# Redesigning a minibinder for a copper-binding protein

The target is a copper-binding protein from Alphaproteobacteria.

Target sequence: MTNIKALLTAATIFSAVSFTAHAQEFTRGTVKEIKADQEKVTVIHEELANLDMPAMTMVFNVADPAMLEQMSEGSEILFVADRVRGKLTIVDIQ

Starting binder sequence: SEERKRFIRYFRKKYEEMQAEGEYMTEDSLYSIAREFTGSDDPVILDKYFAIQMRWLASGNFQ

This is the structural model for those sequences.
């Protein structure tokens, strides 16, 4: 009987940590062009509040080349951008 | 500020030229425009002008 309370507490903490880790706001954008050989993608994106960037078209690096396989030119993506070593970079994608 | 106004006119011209040529904005092109206008490679100066570019783009004022 005592293990049931411990399991519920652990599950609750784990779920809260998961939501906190996913707390960054995703931004909607449309993939305009993929330059896979340069690991770059051009995105028509909505406001990036974390970077003080308005809605615009911009070229991003990708933090992980595998992300490019989740994109197609003309498709809509939900992504997080940040500066990695001073360069604008997609660091997460749904 | 008069320098800010001169820069905004300069940046708008460059932005319109890029649009006419079908070129996309990159971080390098935005910093290159600031470098050309100021004649400086000082990152503190260039970051100031990058912020001005971002405010102008956010205003939606492309006149």

All structures and changes in binding described here are computed predictions, untested by experiment.

## 1. Threonine 26 to leucine

The binder's Thr26 sits in a loop and rests against the target's Val59. Does a larger, greasier side chain suit this spot?

Prediction: The mutant scores below the starting design, which remains the incumbent, the best design so far. It has no reliable placement on the target, so crowding by leucine is only a guess.

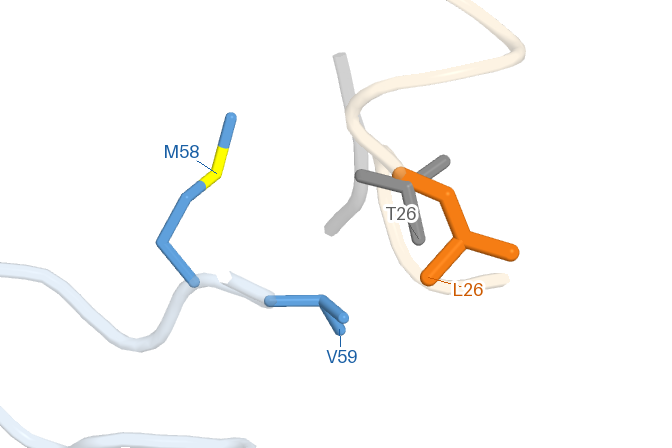
Threonine 26 to leucine near Met58 and Val59, with the old side chain gray, the new one orange and target residues blue. Throughout, dashed lines are the polar contacts of just the one model drawn; the description keeps to bonds found in a majority of the models.

## 2. Threonine 26 to serine

What if the same threonine, beside the target's Val59, keeps its hydroxyl but gives up its methyl group?

Prediction: Serine scores above the incumbent and is carried forward. It still touches Val59, and new contacts appear: the binder's Tyr24, Leu30 and Met54 reach the target's Glu33, Met58 and Met56, respectively. A smaller residue may let the surfaces settle closer together.

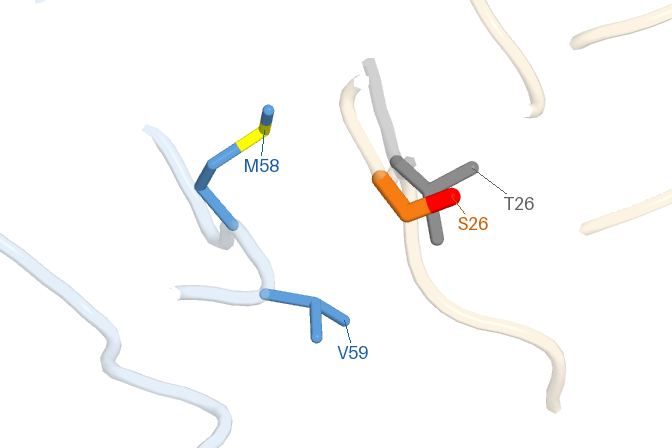
Threonine 26 to serine, beside the target's Met58 and Val59.

## 3. Methionine 25 to tryptophan

In the same loop, Met25 makes a backbone-to-backbone hydrogen bond with the target's Val59. How does a broad aromatic ring fare here?

Prediction: This mutant scores below the incumbent. Trp25 keeps the bond and lies against the target's Met56 and Met58, but the binder's Tyr24 and Met54 lose their newly gained contacts. The ring's bulk may nudge the rest of the interface out of place.

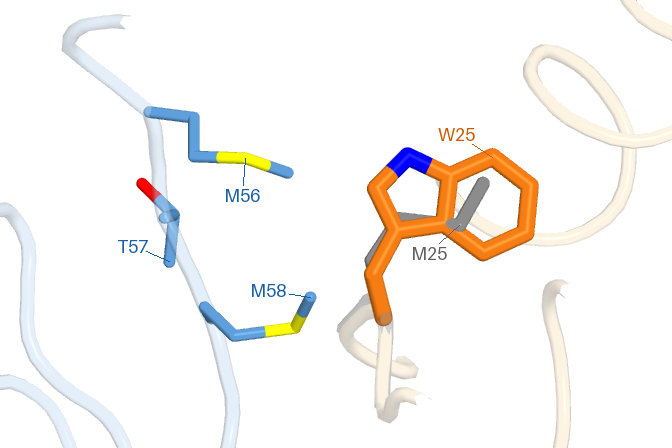
Methionine 25 to tryptophan, with the target's Met56, Thr57 and Met58.

## 4. Methionine 54 to glycine

Met54, on the binder's third helix, nestles against the target's Met53, Pro54 and Met56. What happens without its side chain?

Prediction: Glycine scores far below the incumbent, and no dependable complex emerges. It removes a nonpolar contact surface and tends to destabilize helices, either of which could account for the drop.

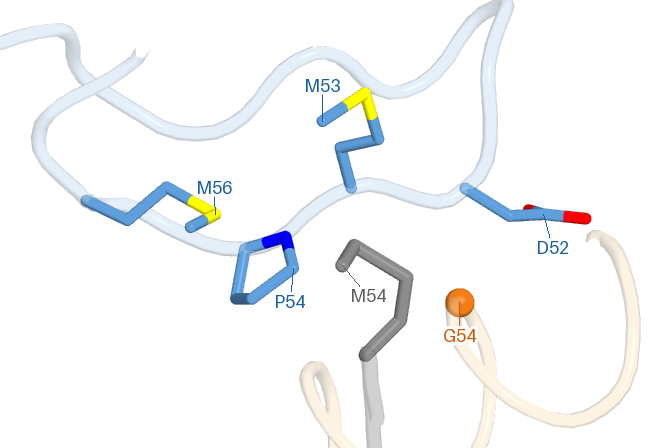
Methionine 54 to glycine, near the target's Met53, Pro54 and Met56.

## 5. Methionine 54 to leucine

Leucine is nonpolar and close to methionine in size. Can it take over against the target's Met53, Pro54 and Met56?

Prediction: The replacement scores below the incumbent, again with the binder's position uncertain. Hydrophobicity alone appears insufficient, and the patch may need methionine's flexible, unbranched chain.

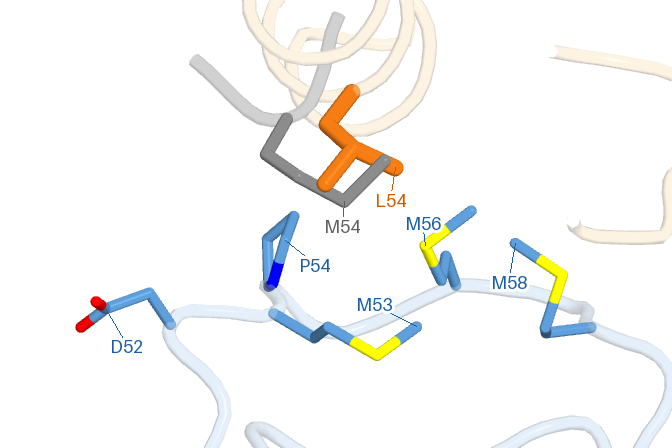
Methionine 54 to leucine, among the target's Met53, Pro54, Met56 and Met58.

## 6. Glutamate 27 to isoleucine

Glu27, on the binder's second helix, forms a salt bridge with the target's Arg83. It also touches the target's Leu88 and hydrogen-bonds to its backbone. Is a nonpolar residue a better match?

Prediction: Isoleucine scores below the incumbent. It leans on Arg83 and Leu88 but can make neither polar interaction. The binder's Tyr31 gains a hydrogen bond to Arg83, apparently too little compensation, while its Met54 leaves the target's Met56.

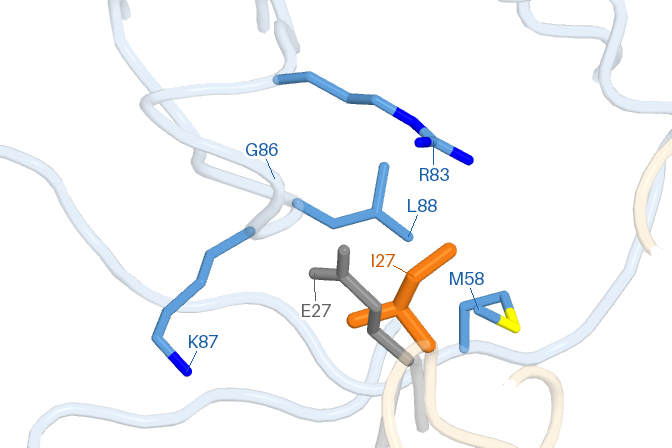
Glutamate 27 to isoleucine, near the target's Arg83, Lys87 and Leu88.

## 7. Methionine 25 to lysine and phenylalanine 50 to aspartate

The binder's Met25 bonds through its backbone to the target's Val59, while Phe50, on the third helix, only grazes the target's Arg83. What does putting a charge at both positions do?

Prediction: The pair scores far below the incumbent and yields no trustworthy bound arrangement. Burying charges near nonpolar surface may be costly, but the effects of the two replacements cannot be separated.

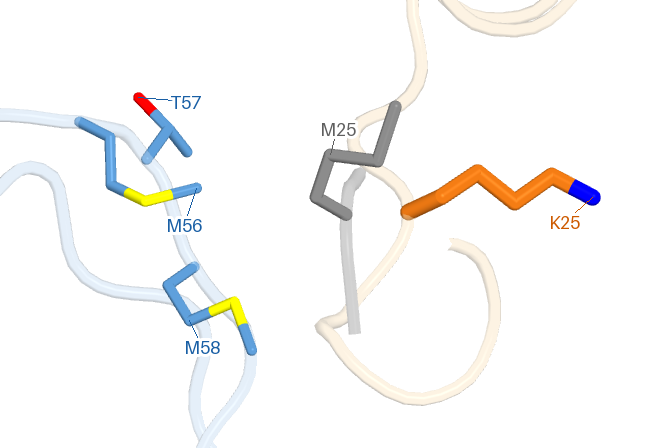
Methionine 25 to lysine, with the mutant overlaid on the earlier design's pose beside the target's Met56, Thr57 and Met58.

## 8. Methionine 25 to leucine

Met25's only steady contact is its backbone bond to the target's Val59. Would a shorter, branched side chain change the picture?

Prediction: Leucine scores far above the incumbent and joins Ser26 in the design. Leu25 preserves the bond and adds packing against the target's Met56. It plausibly fits this nonpolar surface with less flexibility than methionine and less bulk than tryptophan.

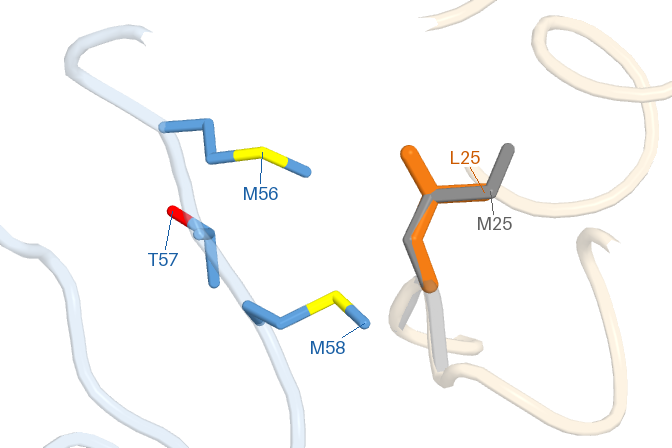
Methionine 25 to leucine, alongside the target's Met56, Thr57 and Met58.

## 9. Glutamate 27 to serine

The binder's Glu27 still pairs with the target's Arg83 and bonds to its Leu88 backbone. Can a small, neutral, polar residue do the job?

Prediction: The mutant scores about level with the incumbent, so Glu27 stays. Ser27 loses the salt bridge but keeps the Leu88 hydrogen bond and touches the target's Lys87. Among other shifts, the binder's Asp28 pairs with the target's Lys40 and its Tyr31 bonds to Arg83, which may offset the loss.

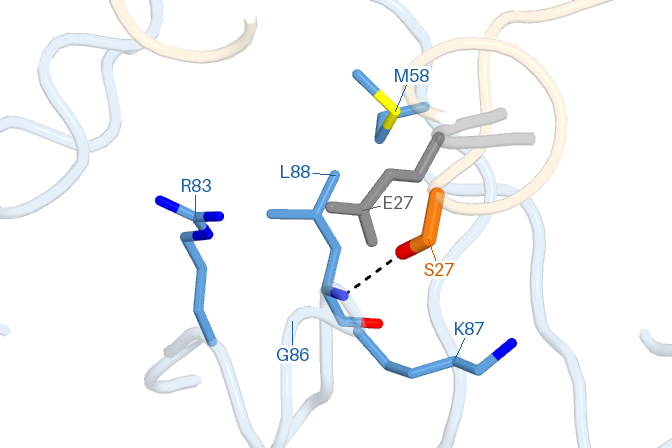
Glutamate 27 to serine, with the target's Arg83, Lys87 and Leu88.

## 10. Tyrosine 24 to arginine

The binder's loop residue Tyr24 lies across the target's strands, touching Lys32, Glu33, Thr42 and Thr57. How does this mixed patch receive a positive charge?

Prediction: Arginine scores far below the incumbent. It forms a salt bridge with Glu33 but sits close to the positive Lys32. Repulsion may shift the binder, whose Met54 and Leu57 lose the target's Pro54 and Met56, respectively.

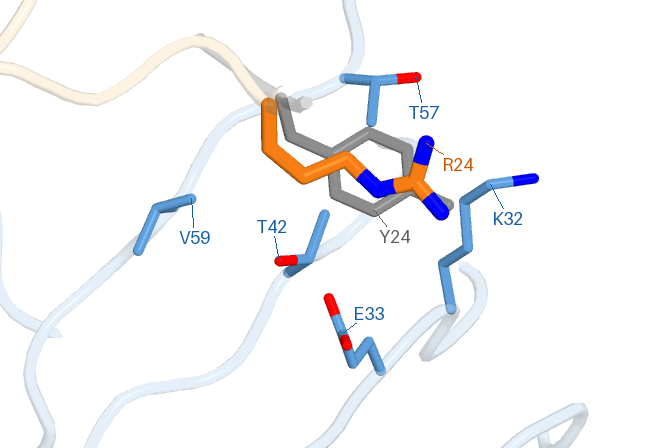
Tyrosine 24 to arginine, over the target's Lys32, Glu33, Thr42 and Thr57.

## 11. Tyrosine 31 to alanine and phenylalanine 50 to alanine

These rings, on the binder's second and third helices, merely brush the target's Arg83. What comes of trimming both?

Prediction: The double mutant scores below the incumbent. Neither alanine holds a contact with the target. Losing such faint contacts explains little, though one or both rings might support the binder's own fold.

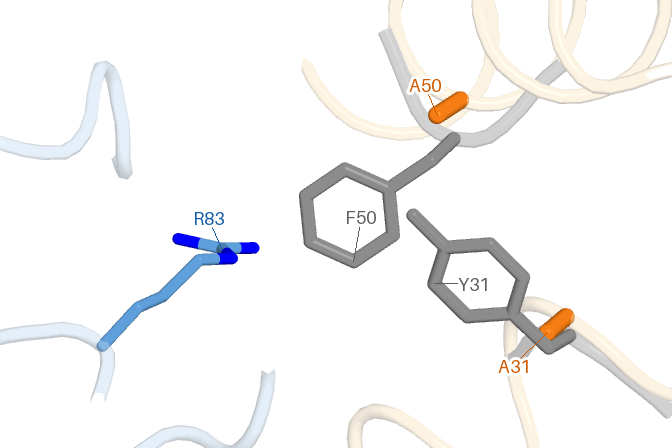
Tyrosine 31 to alanine and phenylalanine 50 to alanine, near the target's Arg83.

## 12. Methionine 54 to tyrosine

The binder's Met54 still meets the target's Met53, Pro54 and Met56. Does an aromatic side chain suit that patch?

Prediction: With tyrosine, the design scores far below the incumbent. Its position on the target is unresolved, but a rigid ring with a polar tip may fit poorly where methionine can bend.

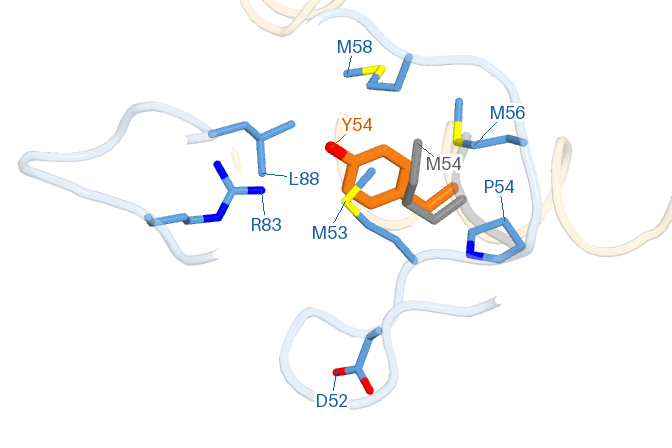
Methionine 54 to tyrosine, with target residues including Met53, Pro54 and Met56.

## 13. Methionine 54 to isoleucine

What about isoleucine, compact and nonpolar, in place of the methionine touching the target's Met53, Pro54 and Met56?

Prediction: It scores far below the incumbent. Ile54 reaches Pro54 and Met56 but misses Met53. The binder's Tyr24 and Leu25 also lose the target's Thr57 and Met56, respectively, suggesting that methionine's length helps seat the whole interface.

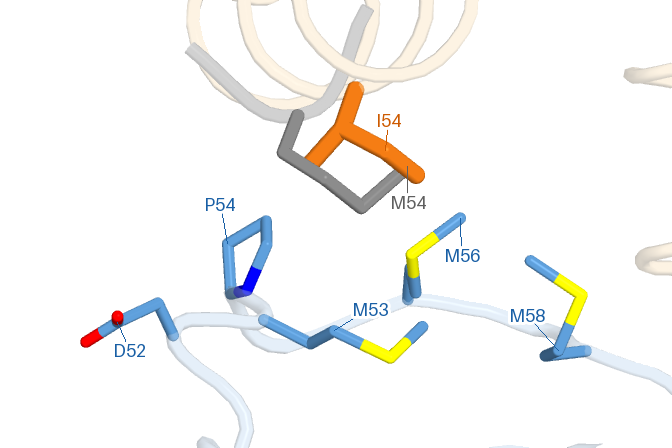
Methionine 54 to isoleucine, beside the target's Met53, Pro54 and Met56.

## 14. Leucine 25 to phenylalanine and aspartate 28 to serine

Leu25 contacts the target's Met56 and Val59, while Asp28, on the binder's second helix, forms a salt bridge with the target's Lys87. What follows from enlarging one and neutralizing the other?

Prediction: Together they score far below the incumbent. Phe25 retains the backbone bond to Val59 but loses Met56, and Ser28 has no lasting target contact. Either loss could be responsible.

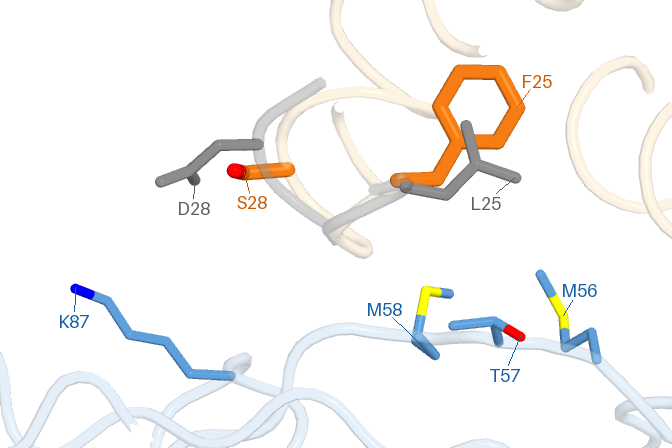
Leucine 25 to phenylalanine and aspartate 28 to serine, with the target's Met56, Thr57, Met58 and Lys87.

## 15. Leucine 25 to isoleucine

Leu25 rests on the target's Met56 and bonds to its Val59 backbone. Does moving the side chain's branch point matter?

Prediction: The isomer scores far below the incumbent. Ile25 keeps both interactions and even adds the target's Met58, but the binder's Leu30 loses Met58 and its Met54 loses the target's Pro54. Touching Met56 is evidently not enough. Leucine's advantage may be doing so without disturbing other contacts.

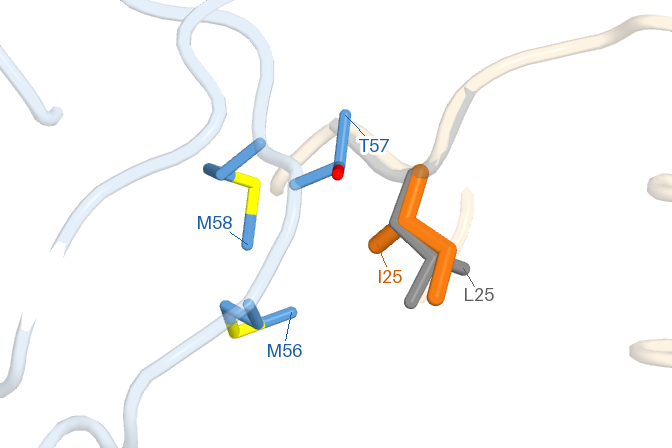
Leucine 25 to isoleucine, next to the target's Met56, Thr57 and Met58.

## 16. Tyrosine 24 to aspartate and phenylalanine 50 to tryptophan

The binder's Tyr24 covers the target's Lys32, Glu33, Thr42 and Thr57, while its Phe50 skims the target's Arg83. How do a negative charge and a larger ring fare together?

Prediction: This mutant scores above the incumbent, and both replacements are kept. Asp24 touches Thr42 and forms a salt bridge with Lys32, although the like-charged Glu33 is close. Trp50 reaches the target's Met53 and Leu88. The gain could come from the charge pair, the added nonpolar packing or both.

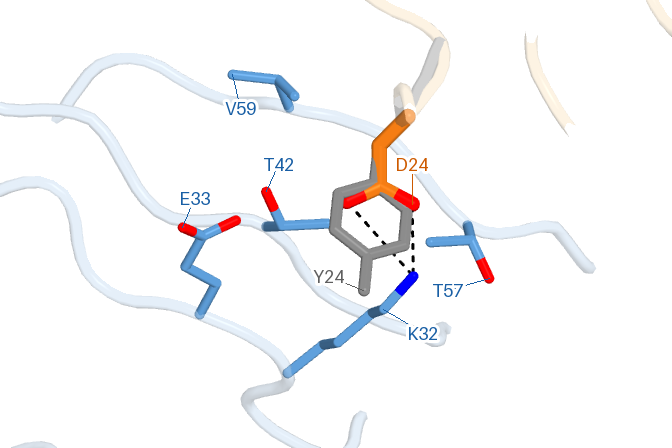
Tyrosine 24 to aspartate, over the target's Lys32, Glu33, Thr42 and Thr57.

## 17. Glutamate 16 to leucine

Glu16, on the binder's first helix, has no persistent contact with the target. Does a nonpolar residue here have any effect?

Prediction: The two designs score about the same, and Glu16 is retained. Leu16 does not engage the target either, which probably explains the tie.

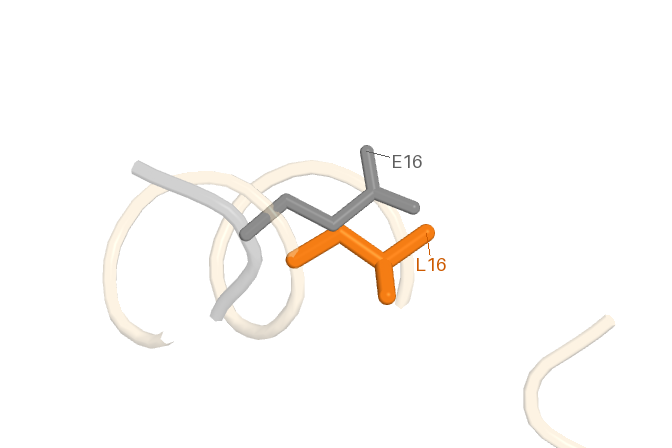
Glutamate 16 to leucine, with no target residue near enough to show.

## 18. Leucine 57 to phenylalanine

Leu57, on the binder's third helix, presses against the target's Met56. What does an aromatic ring make of that contact?

Prediction: Phenylalanine scores roughly even with the incumbent and is not adopted. It still touches Met56, which gains the binder's Met54 as a neighbor but loses Leu25. The binder's Asp24 adds a hydrogen bond to the target's Thr42, while its Leu30 leaves the target's Met58. These trades may cancel out.

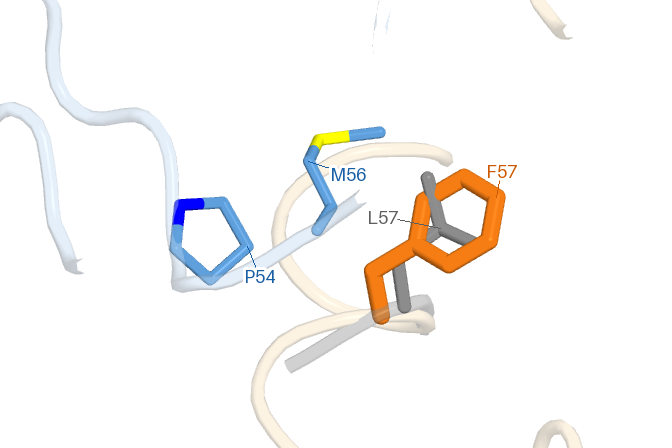
Leucine 57 to phenylalanine, by the target's Pro54 and Met56.

## 19. Glutamate 27 to serine, in a new setting

Glu27 now touches the target's Lys87 and Leu88, keeping its Arg83 salt bridge and Leu88 hydrogen bond. How does serine compare once the binder carries Asp24 and Trp50?

Prediction: This time serine scores below the incumbent. The binder's Asp28 and Tyr31 again pick up the target's Lys40 and Arg83, but Ser27 touches Leu88 without bonding to its backbone. That bond survives in the earlier serine mutant and is absent with isoleucine, so it may be the deciding interaction.

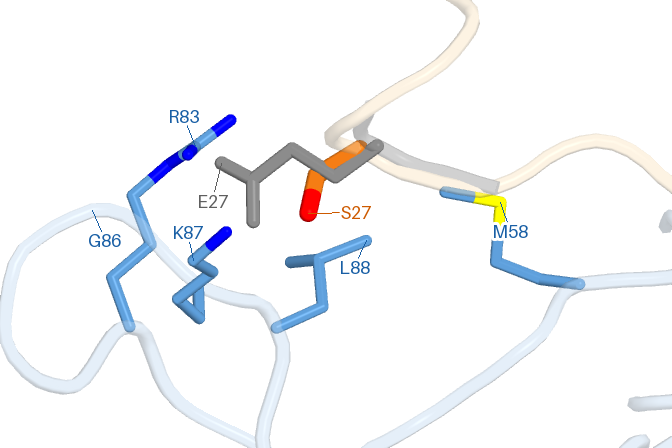
Glutamate 27 to serine, beside the target's Arg83, Lys87 and Leu88.

## What this target wants from a binder

The best design overall is mutant 16, which scores far above the start in predicted binding. It carries tyrosine 24 to aspartate, methionine 25 to leucine, threonine 26 to serine and phenylalanine 50 to tryptophan.

Final binder sequence: SEERKRFIRYFRKKYEEMQAEGEDLSEDSLYSIAREFTGSDDPVILDKYWAIQMRWLASGNFQ

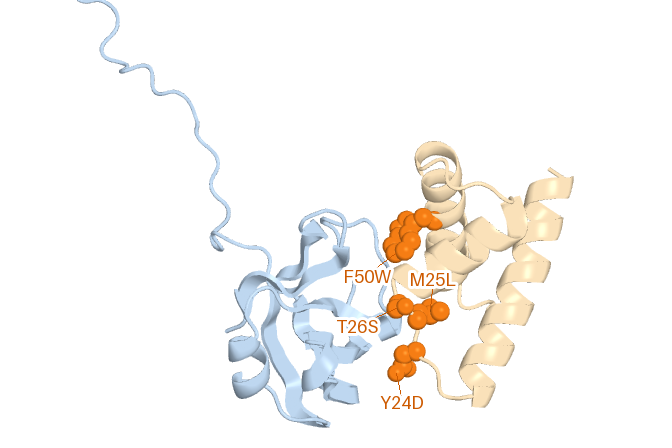
The whole final complex, with the target pale blue, the binder pale orange and side chains that differ from the start as orange spheres.

The predictions favor a binder loop fitted closely to the target strand running from Met56 to Val59. Leucine suits position 25, combining a backbone bond with nonpolar packing, and a small serine suits position 26. On the third helix, methionine at 54 is preferred to every alternative tried against the target's Met53 and Pro54, while position 57 accepts leucine or phenylalanine.

Around this nonpolar center, they favor glutamate at binder position 27, bonding to the target's Leu88 backbone and pairing with its Arg83. Aspartate at 24, facing the target's Lys32, and tryptophan at 50, against its Met53 and Leu88, are supported only as a pair.

They disfavor arginine at binder position 24, tryptophan or isoleucine at 25, leucine at 26, isoleucine at 27, and stripping the rings from 31 and 50 together. On this methionine-rich surface, side-chain shape appears to matter so much that even a conservative nonpolar replacement can sharply weaken predicted binding.